Engineer: The binder covers a surface formed by two helices of a four helix bundle protein from Bacteroidota. It is an 84-residue minibinder.

Target sequence: MATFKRIEEIEAWVLARNICKEIYAFTKQNDFSKDFDLVKQIRRSSGSVMDNIAEGFEREGKLEFIHFLSISKGSNSEVKSQLYRAFDQNYITQKQLDLLHFLCDKESKILSGLMKYLNSSDIKGIKFKKHHEPETKNHKPETKNHKPETKNQ

Starting binder: SFYDLVDALSEELGISGVSADTALYLALAILDAEDAGDEAEAERIKEIALAHLPETGDDGKVSEETAERHYERFIEAARELRRQ

Predicted complex (target, then binder):
């Protein structure tokens, strides 16, 4: 079972950050950039995926972490919906929609997997405490193919 | 690390860091689908990756041949990353 010492080790957060980067890139381009209301909505929703993972990570309780992950999952669904609105206005192409929806679908699967893992775990908050500085064992989020589940359990 | 490899590939291939980040992630997802024996999913993700990889750090479209070379490079990098 892996412990998370840094937010960058959480695959869901790493992917959420990548989705935010993609959203910023697309919303700066063409006619999309001129729809200030939709740009504001989708940047806020994609940011909320990232930020709620981070907030849950800093809480001590497993149930609190699960709660914030569930909020992230809802925000991720909002991004998917907003991408359809962008597509319907021809702000993004079908290929761009397919890419962004793939990333969002993967994010949803990673979030669900983490929530299931935490629900089935007997560990009572130990891996969320920051008082002890154990050796960093390179459970880097970018190398675990997006599951904080216990690949190293 | 994933981000170290993203930076290296971005520089090597002359593409943006965002594009390299996404491409490496897609490559890892393809390998996962292959490991799970889900050939249809692996092929679907490959099509997404090849539609994404037209960028080589400028404003023009890259050739299909260049996109295929970049794809192969990202797959190779993803295999190396998983070996640790």
């Amino acid at each position: 079972m892996a412990t998370f010492k840094r937010i960058e080790e959480i695959e869901a957060w790493v992917l959420a950050r990548n989705i935010c980067k993609e959203i910023y890139a697309f919303t700066k381009q063409n006619d999309f950039s001129k729809d200030f209301d939709l740009v504001k909505q989708i940047r806020r929703s994609s940011g909320s995926v990232m930020d709620n993972i981070a907030e849950g990570f800093e809480r001590e309780g497993k149930l609190e972490f699960i709660h914030f992950l569930s909020i992230s999952k809802g925000s991720n669904s909002e991004v998917k919906s907003q991408l359809y609105r962008a597509f319907d206005q021809n702000y993004i192409t079908q290929k761009q929609l397919d890419l962004l929806h793939f990333l969002c679908d993967k994010e949803s699967k990673i979030l669900s997997g983490l929530m299931k893992y935490l629900n089935s775990s007997d560990i009572k908050g130990i891996k969320f405490k920051k008082h002890h500085e154990p050796e960093t064992k390179n459970h880097k989020p970018e190398t675990k193919n997006h599951k904080p589940e216990t690949k190293n359990q | 690390s994933f981000y170290d490899l993203v930076d290296a590939l971005s520089e090597e291939l002359g593409i943006s860091g965002v594009s390299a980040d996404t491409a490496l992630y897609l490559a890892l997802a393809i390998l996962d689908a292959e490991d799970a024996g889900d050939e249809a999913e692996a092929e679907r993700i490959k099509e997404i990756a090849l539609a994404h990889l037209p960028e080589t750090g400028d404003d023009g479209k890259v050739s299909e041949e260049t996109a295929e070379r970049h794809y192969e490079r990202f797959i190779e990098a993803a295999r190396e990353l998983r070996r640790q």

How do they meet?

Analyst: Binder helices 2 and 3 lie across a polar stretch of the target, N18, K21 and E22, and a hydrophobic patch around its L99 and F102. All structures and outcomes here are computed, not measured, so real binding may differ.

Engineer: What does F2Y/G57P do to the starting design?

Analyst: It is predicted to boost binding and becomes the current lead. Neither position, in binder helix 1 and a loop, steadily touches the target before or after. The binder shifts, and its Y3 gains a hydrogen bond to target R17, so the benefit may be indirect.

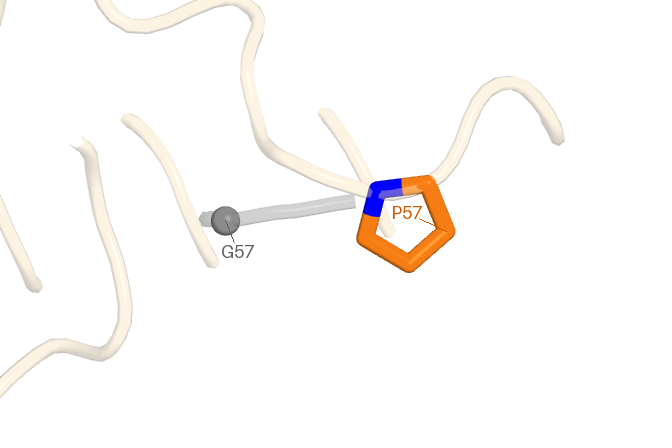
G57P, with the old binder laid onto the new pose; close-ups show old side chains in gray, new ones in orange and target residues, when near enough, in blue. Dashes in these pictures mark polar contacts in a single prediction; the text counts only contacts that most of the models share.

Engineer: And Y3D/V18H on that lead?

Analyst: That design is a poorer predicted binder. Binder H18 rests against target K21 and E22 as valine does, but the short D3 loses the tyrosine's hydrogen bond and packing with target R17. Binder D21 also loses its salt bridge to target K21. Either loss could matter.

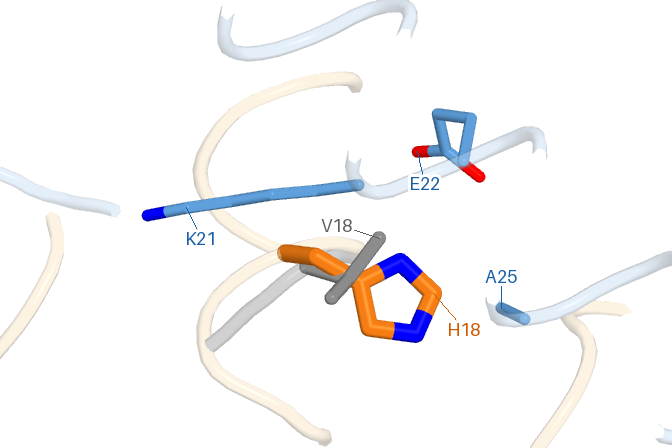
V18H beside target K21, E22 and A25.

Engineer: What about E41K/R44I, in helix 3?

Analyst: It is predicted to diminish binding greatly. Both original residues only graze target F102, and the variant cannot be placed reliably. Such faint contacts don't explain the drop.

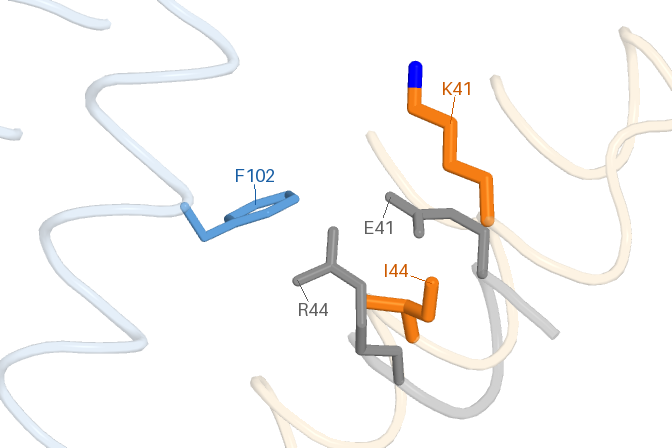
E41K/R44I near target F102.

Engineer: How does D21E/Y25I, in helix 2, fare?

Analyst: It is a far better predicted binder and becomes the current lead. Binder E21 keeps the salt bridge to target K21 and the packing on N18. Binder I25 still meets target L15 and K106, trading L103 for N18, and a shift brings binder Y2 onto target V14. A longer acid and a smaller hydrophobic group may seat the helix better, but neither swap can be credited alone.

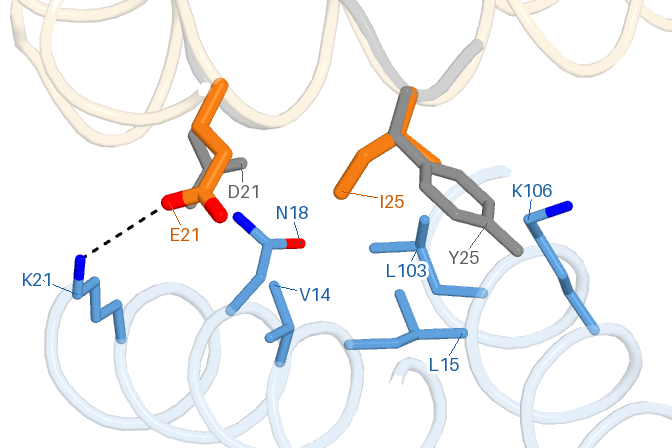
D21E/Y25I with target L15, N18, K21, L103 and K106, the old binder laid onto the new pose.

Engineer: What happens with V18I/E21H?

Analyst: It is predicted to diminish binding sharply. Binder I18 retains valine's contacts, while H21 hydrogen-bonds to target N18 but has no salt bridge to K21. Binder Y2 and Y3 lose their links to target V14 and R17. Binder P57 reaches target A25, F26 and Q29, apparently without compensating.

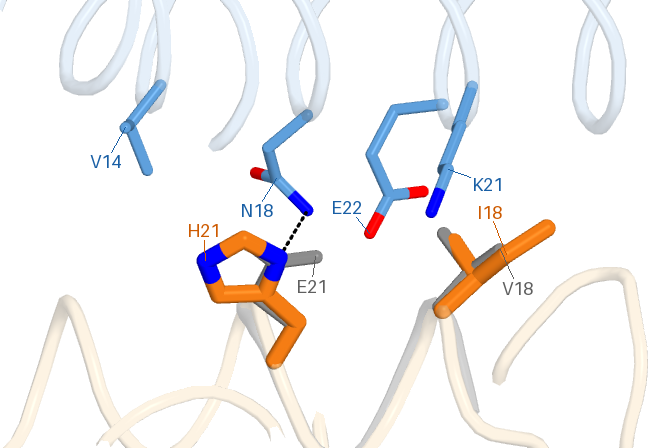
V18I/E21H with target V14, N18, K21 and E22.

Engineer: And E21S/I45W?

Analyst: This is a much poorer predicted binder. Binder S21 hydrogen-bonds to target N18, but a neutral serine cannot form the salt bridge to K21. In helix 3, binder W45 lies against target F102 as isoleucine does. The missing charge is a plausible cause, though the added bulk may contribute.

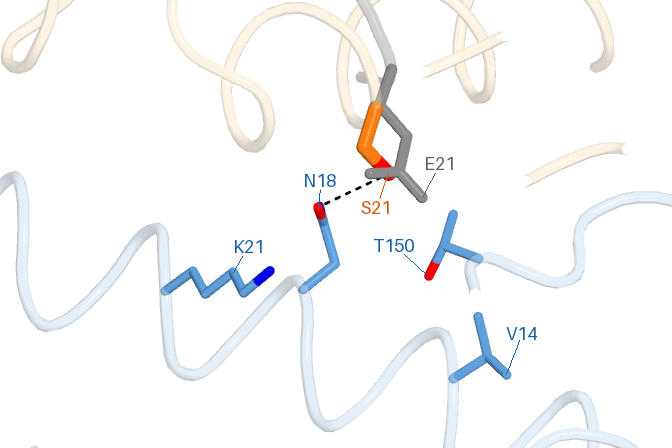
E21S near target V14, N18 and K21.

Engineer: What does Y2M/I48Y give?

Analyst: A far poorer predicted binder, with no dependable placement. In the lead, binder Y2 touches target V14, and I48 sits against target L99 and F102. A larger ring with a polar hydroxyl may fit that hydrophobic patch badly.

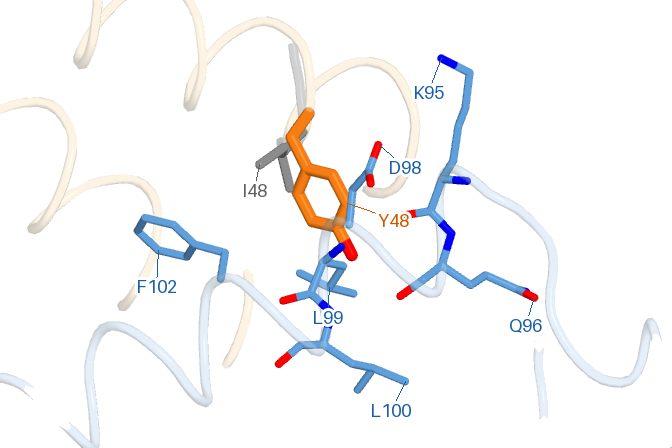
I48Y laid onto the earlier pose, near target K95, D98, L99 and F102.

Engineer: How about two tryptophans, L26W/R44W?

Analyst: They are predicted to diminish binding severely, leaving the bound arrangement uncertain. In the lead, binder L26 nestles against target L99 and F102, whereas R44 only brushes F102. Crowding at position 26 is plausible, although both designs that replace binder R44 lack a reliable pose.

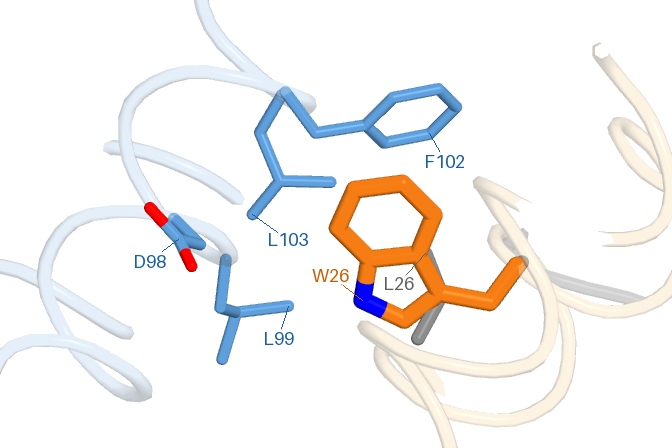
L26W laid onto the earlier pose, near target D98, L99, F102 and L103.

Engineer: What comes of S1T/E21N?

Analyst: The design is a poorer predicted binder. Binder position 1 gives up only a glancing contact with target H139. Binder N21 hydrogen-bonds to target N18, but the salt bridge disappears. The binder shifts, gaining some contacts while its Y3 loses the bond to target R17. An amide seems an inadequate substitute for the acid.

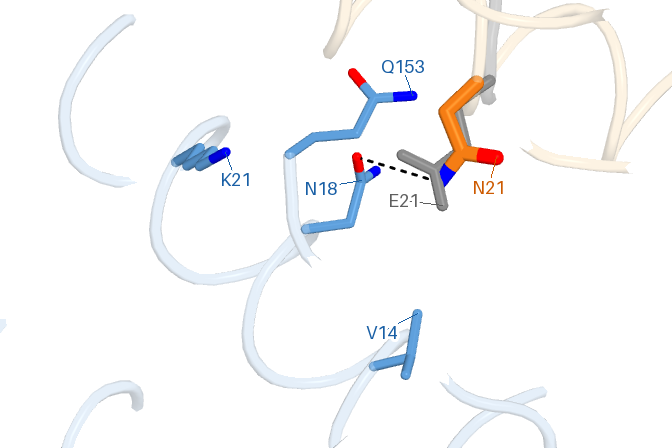
E21N near target V14, N18 and K21.

Engineer: And A49L/E72R?

Analyst: Predicted binding is essentially unchanged, so the lead stays. These positions, in binder helices 3 and 4, have no lasting target contact in either form.

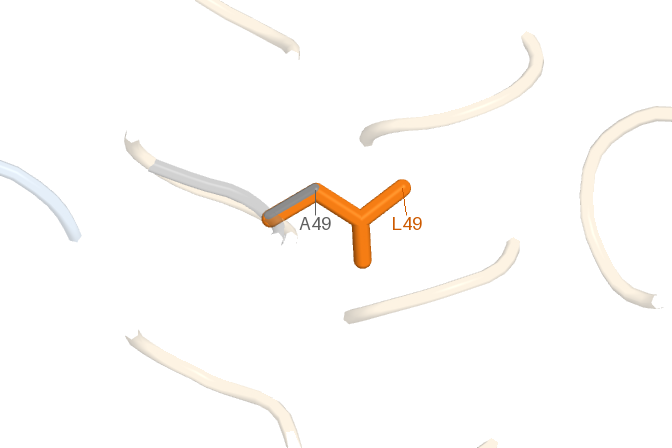
A49L, with no target residue close enough to draw.

Engineer: What is the effect of D7W/V18R?

Analyst: It is a comparable predicted binder, and neither swap is kept. Binder position 7 makes no steady contact either way. Binder R18 preserves the packing on target K21 and E22, reaches A25 and forms a salt bridge with E22. The cost of dehydrating and immobilizing arginine may cancel that gain.

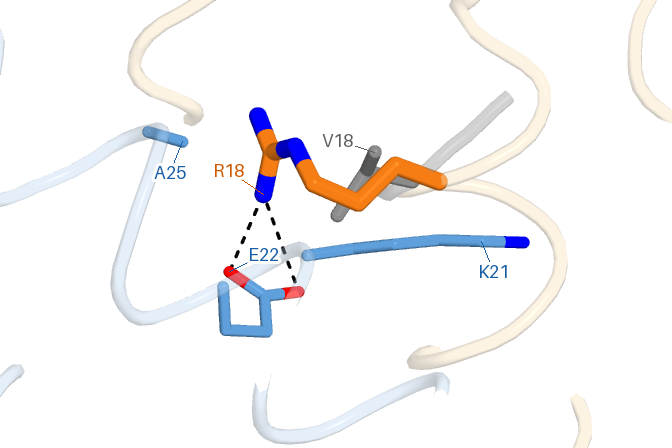
V18R beside target K21, E22 and A25.

Engineer: What about A29S/H52Y?

Analyst: The pair is predicted to boost binding, and both swaps join the current lead. In helix 2, binder S29 stays against target F102 and adds a hydrogen bond to K106. In helix 3, binder Y52 keeps touching target L99 while also packing against and hydrogen-bonding to E22. Each adds a hydroxyl suited to the hydrophobic patch's charged rim, though their separate contributions are unknown.

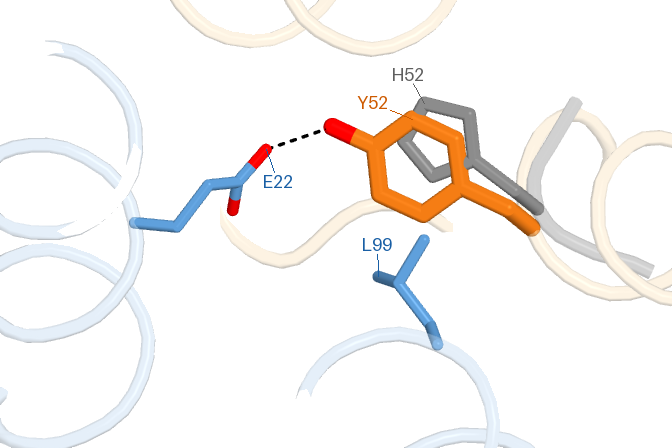
H52Y beside target E22 and L99.

Engineer: How does Y3M/L26V compare with that lead?

Analyst: It is a far poorer predicted binder. Binder M3 loses the hydrogen bond to target R17 and merely skims K21. Binder V26 still touches target F102 but no longer reaches L99, which suggests valine is too short to cover the patch.

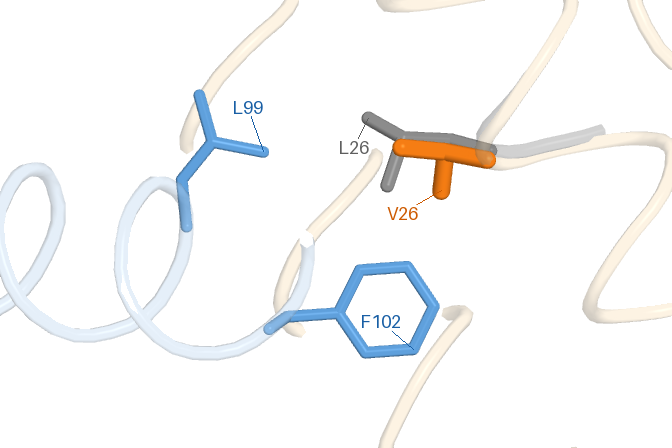
L26V beside target L99 and F102.

Engineer: And V18A/E21V?

Analyst: Those swaps are predicted to diminish binding. Binder A18 keeps target K21 but loses E22, and binder V21 touches target N18 without the salt bridge. Binder I25 also leaves target L15 and N18, and binder Y3 loses its hydrogen bond, so the loosening appears to spread.

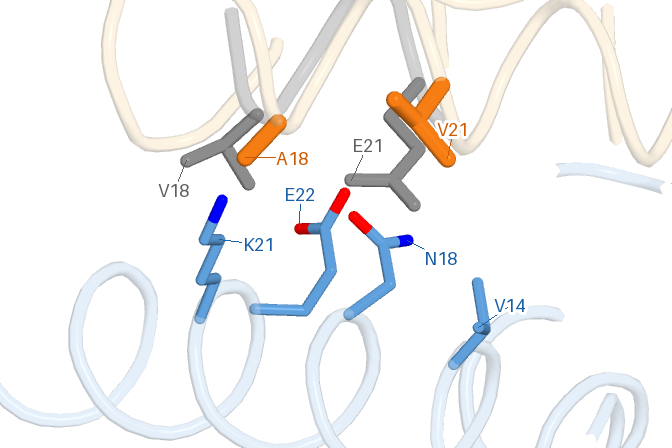
V18A/E21V with target V14, N18, K21 and E22.

Engineer: What does Y3L/E21K do?

Analyst: It makes a poorer predicted binder. Binder L3 exchanges the hydrogen bond to target R17 for contact with Q153. The binder's new lysine still touches target N18 but cannot pair with target K21, and the like charges may repel.

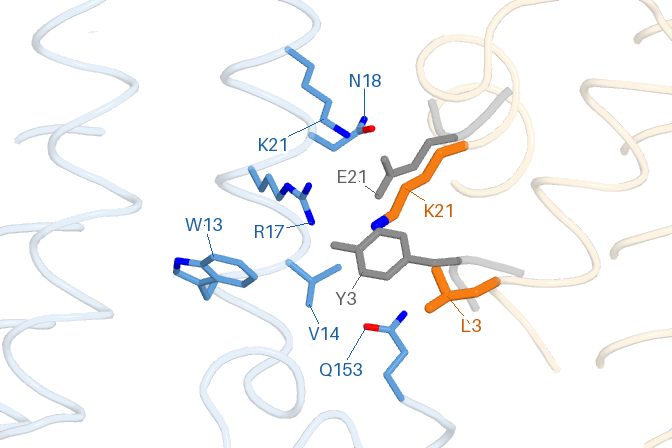
Y3L/E21K near target R17, N18, K21 and Q153.

Engineer: And E21R/L26V?

Analyst: This design is predicted to diminish binding greatly. Binder R21 keeps target N18 but loses the salt bridge, and binder V26 again falls short of target L99. Both designs containing L26V drop steeply, which points toward leucine's reach without isolating it.

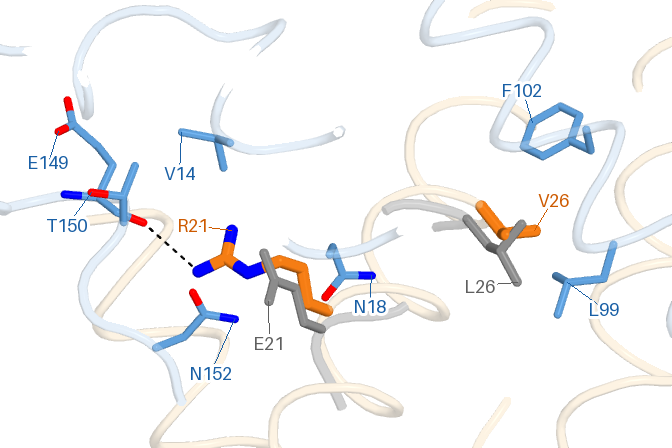
E21R/L26V near target V14, N18, L99 and F102.

Engineer: How does V18D/T22Y fare?

Analyst: It is a much poorer predicted binder, with no trustworthy pose. In the lead, binder T22 hydrogen-bonds to target N18 and E22, and tyrosine may be too large for that spot. Aspartate at binder position 18 would also put a negative charge where valine touches the target's acidic E22.

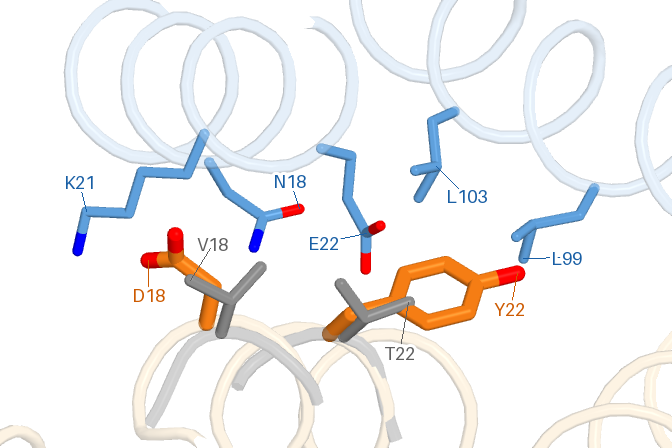
V18D/T22Y laid onto the earlier pose, near target N18, K21, E22, L99 and L103.

Engineer: What about T22L/I48L?

Analyst: It is predicted to diminish binding sharply. Binder L48 touches target D98, L99 and F102 just as isoleucine does. Binder L22 lies against target E22, L99 and L103 but forfeits both of threonine's hydrogen bonds. Covering polar groups without offering a partner is the likelier cost.

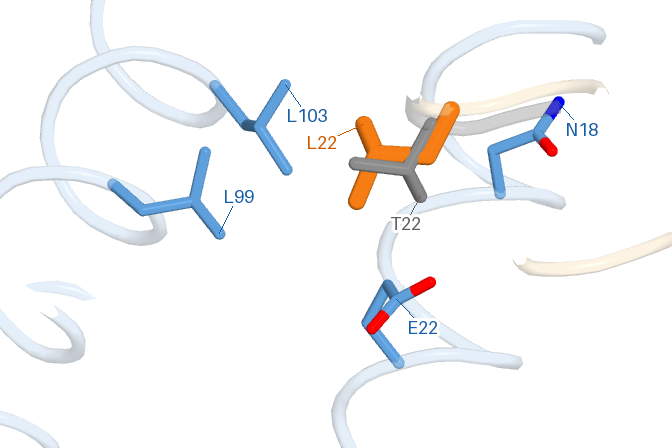
T22L with target N18, E22, L99 and L103.

Engineer: Which design is best overall?

Analyst: The one carrying F2Y/D21E/Y25I/A29S/H52Y/G57P. It is a far better predicted binder than the start, and its interface is modelled with confidence.

Final sequence: SYYDLVDALSEELGISGVSAETALILALSILDAEDAGDEAEAERIKEIALAYLPETPDDGKVSEETAERHYERFIEAARELRRQ

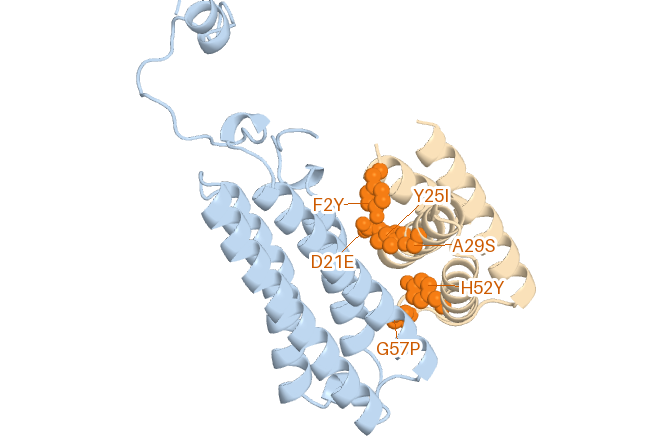
The whole final complex, with the target pale blue, the binder pale orange and side chains that differ from the start as orange spheres.

Engineer: So what does this target want from a binder?

Analyst: The swaps come in pairs, so individual preferences are inferred. Along the polar stretch, the predictions favor an acid at binder position 21 for target K21, and a small hydroxyl side chain at 22 for target N18 and E22. Valine suffices at binder position 18, and tyrosine at 3 supplies a hydrogen bond to target R17.

Over target L99 and F102, they favor medium aliphatic side chains, binder L26, I45 and I48, with binder I25 against target L15. At the rim, binder S29 and Y52 offer hydroxyls to target K106 and E22. Farther out, binder Y2 meets target V14, and binder P57 rests on target A25, F26 and Q29.

In the binder, the predictions argue against neutral or positive residues at 21, bulky replacements for T22, a smaller or much larger residue at 26, tyrosine at 48, and giving up Y3. They favor covering the hydrophobic patch without crowding it while keeping the neighboring polar groups paired.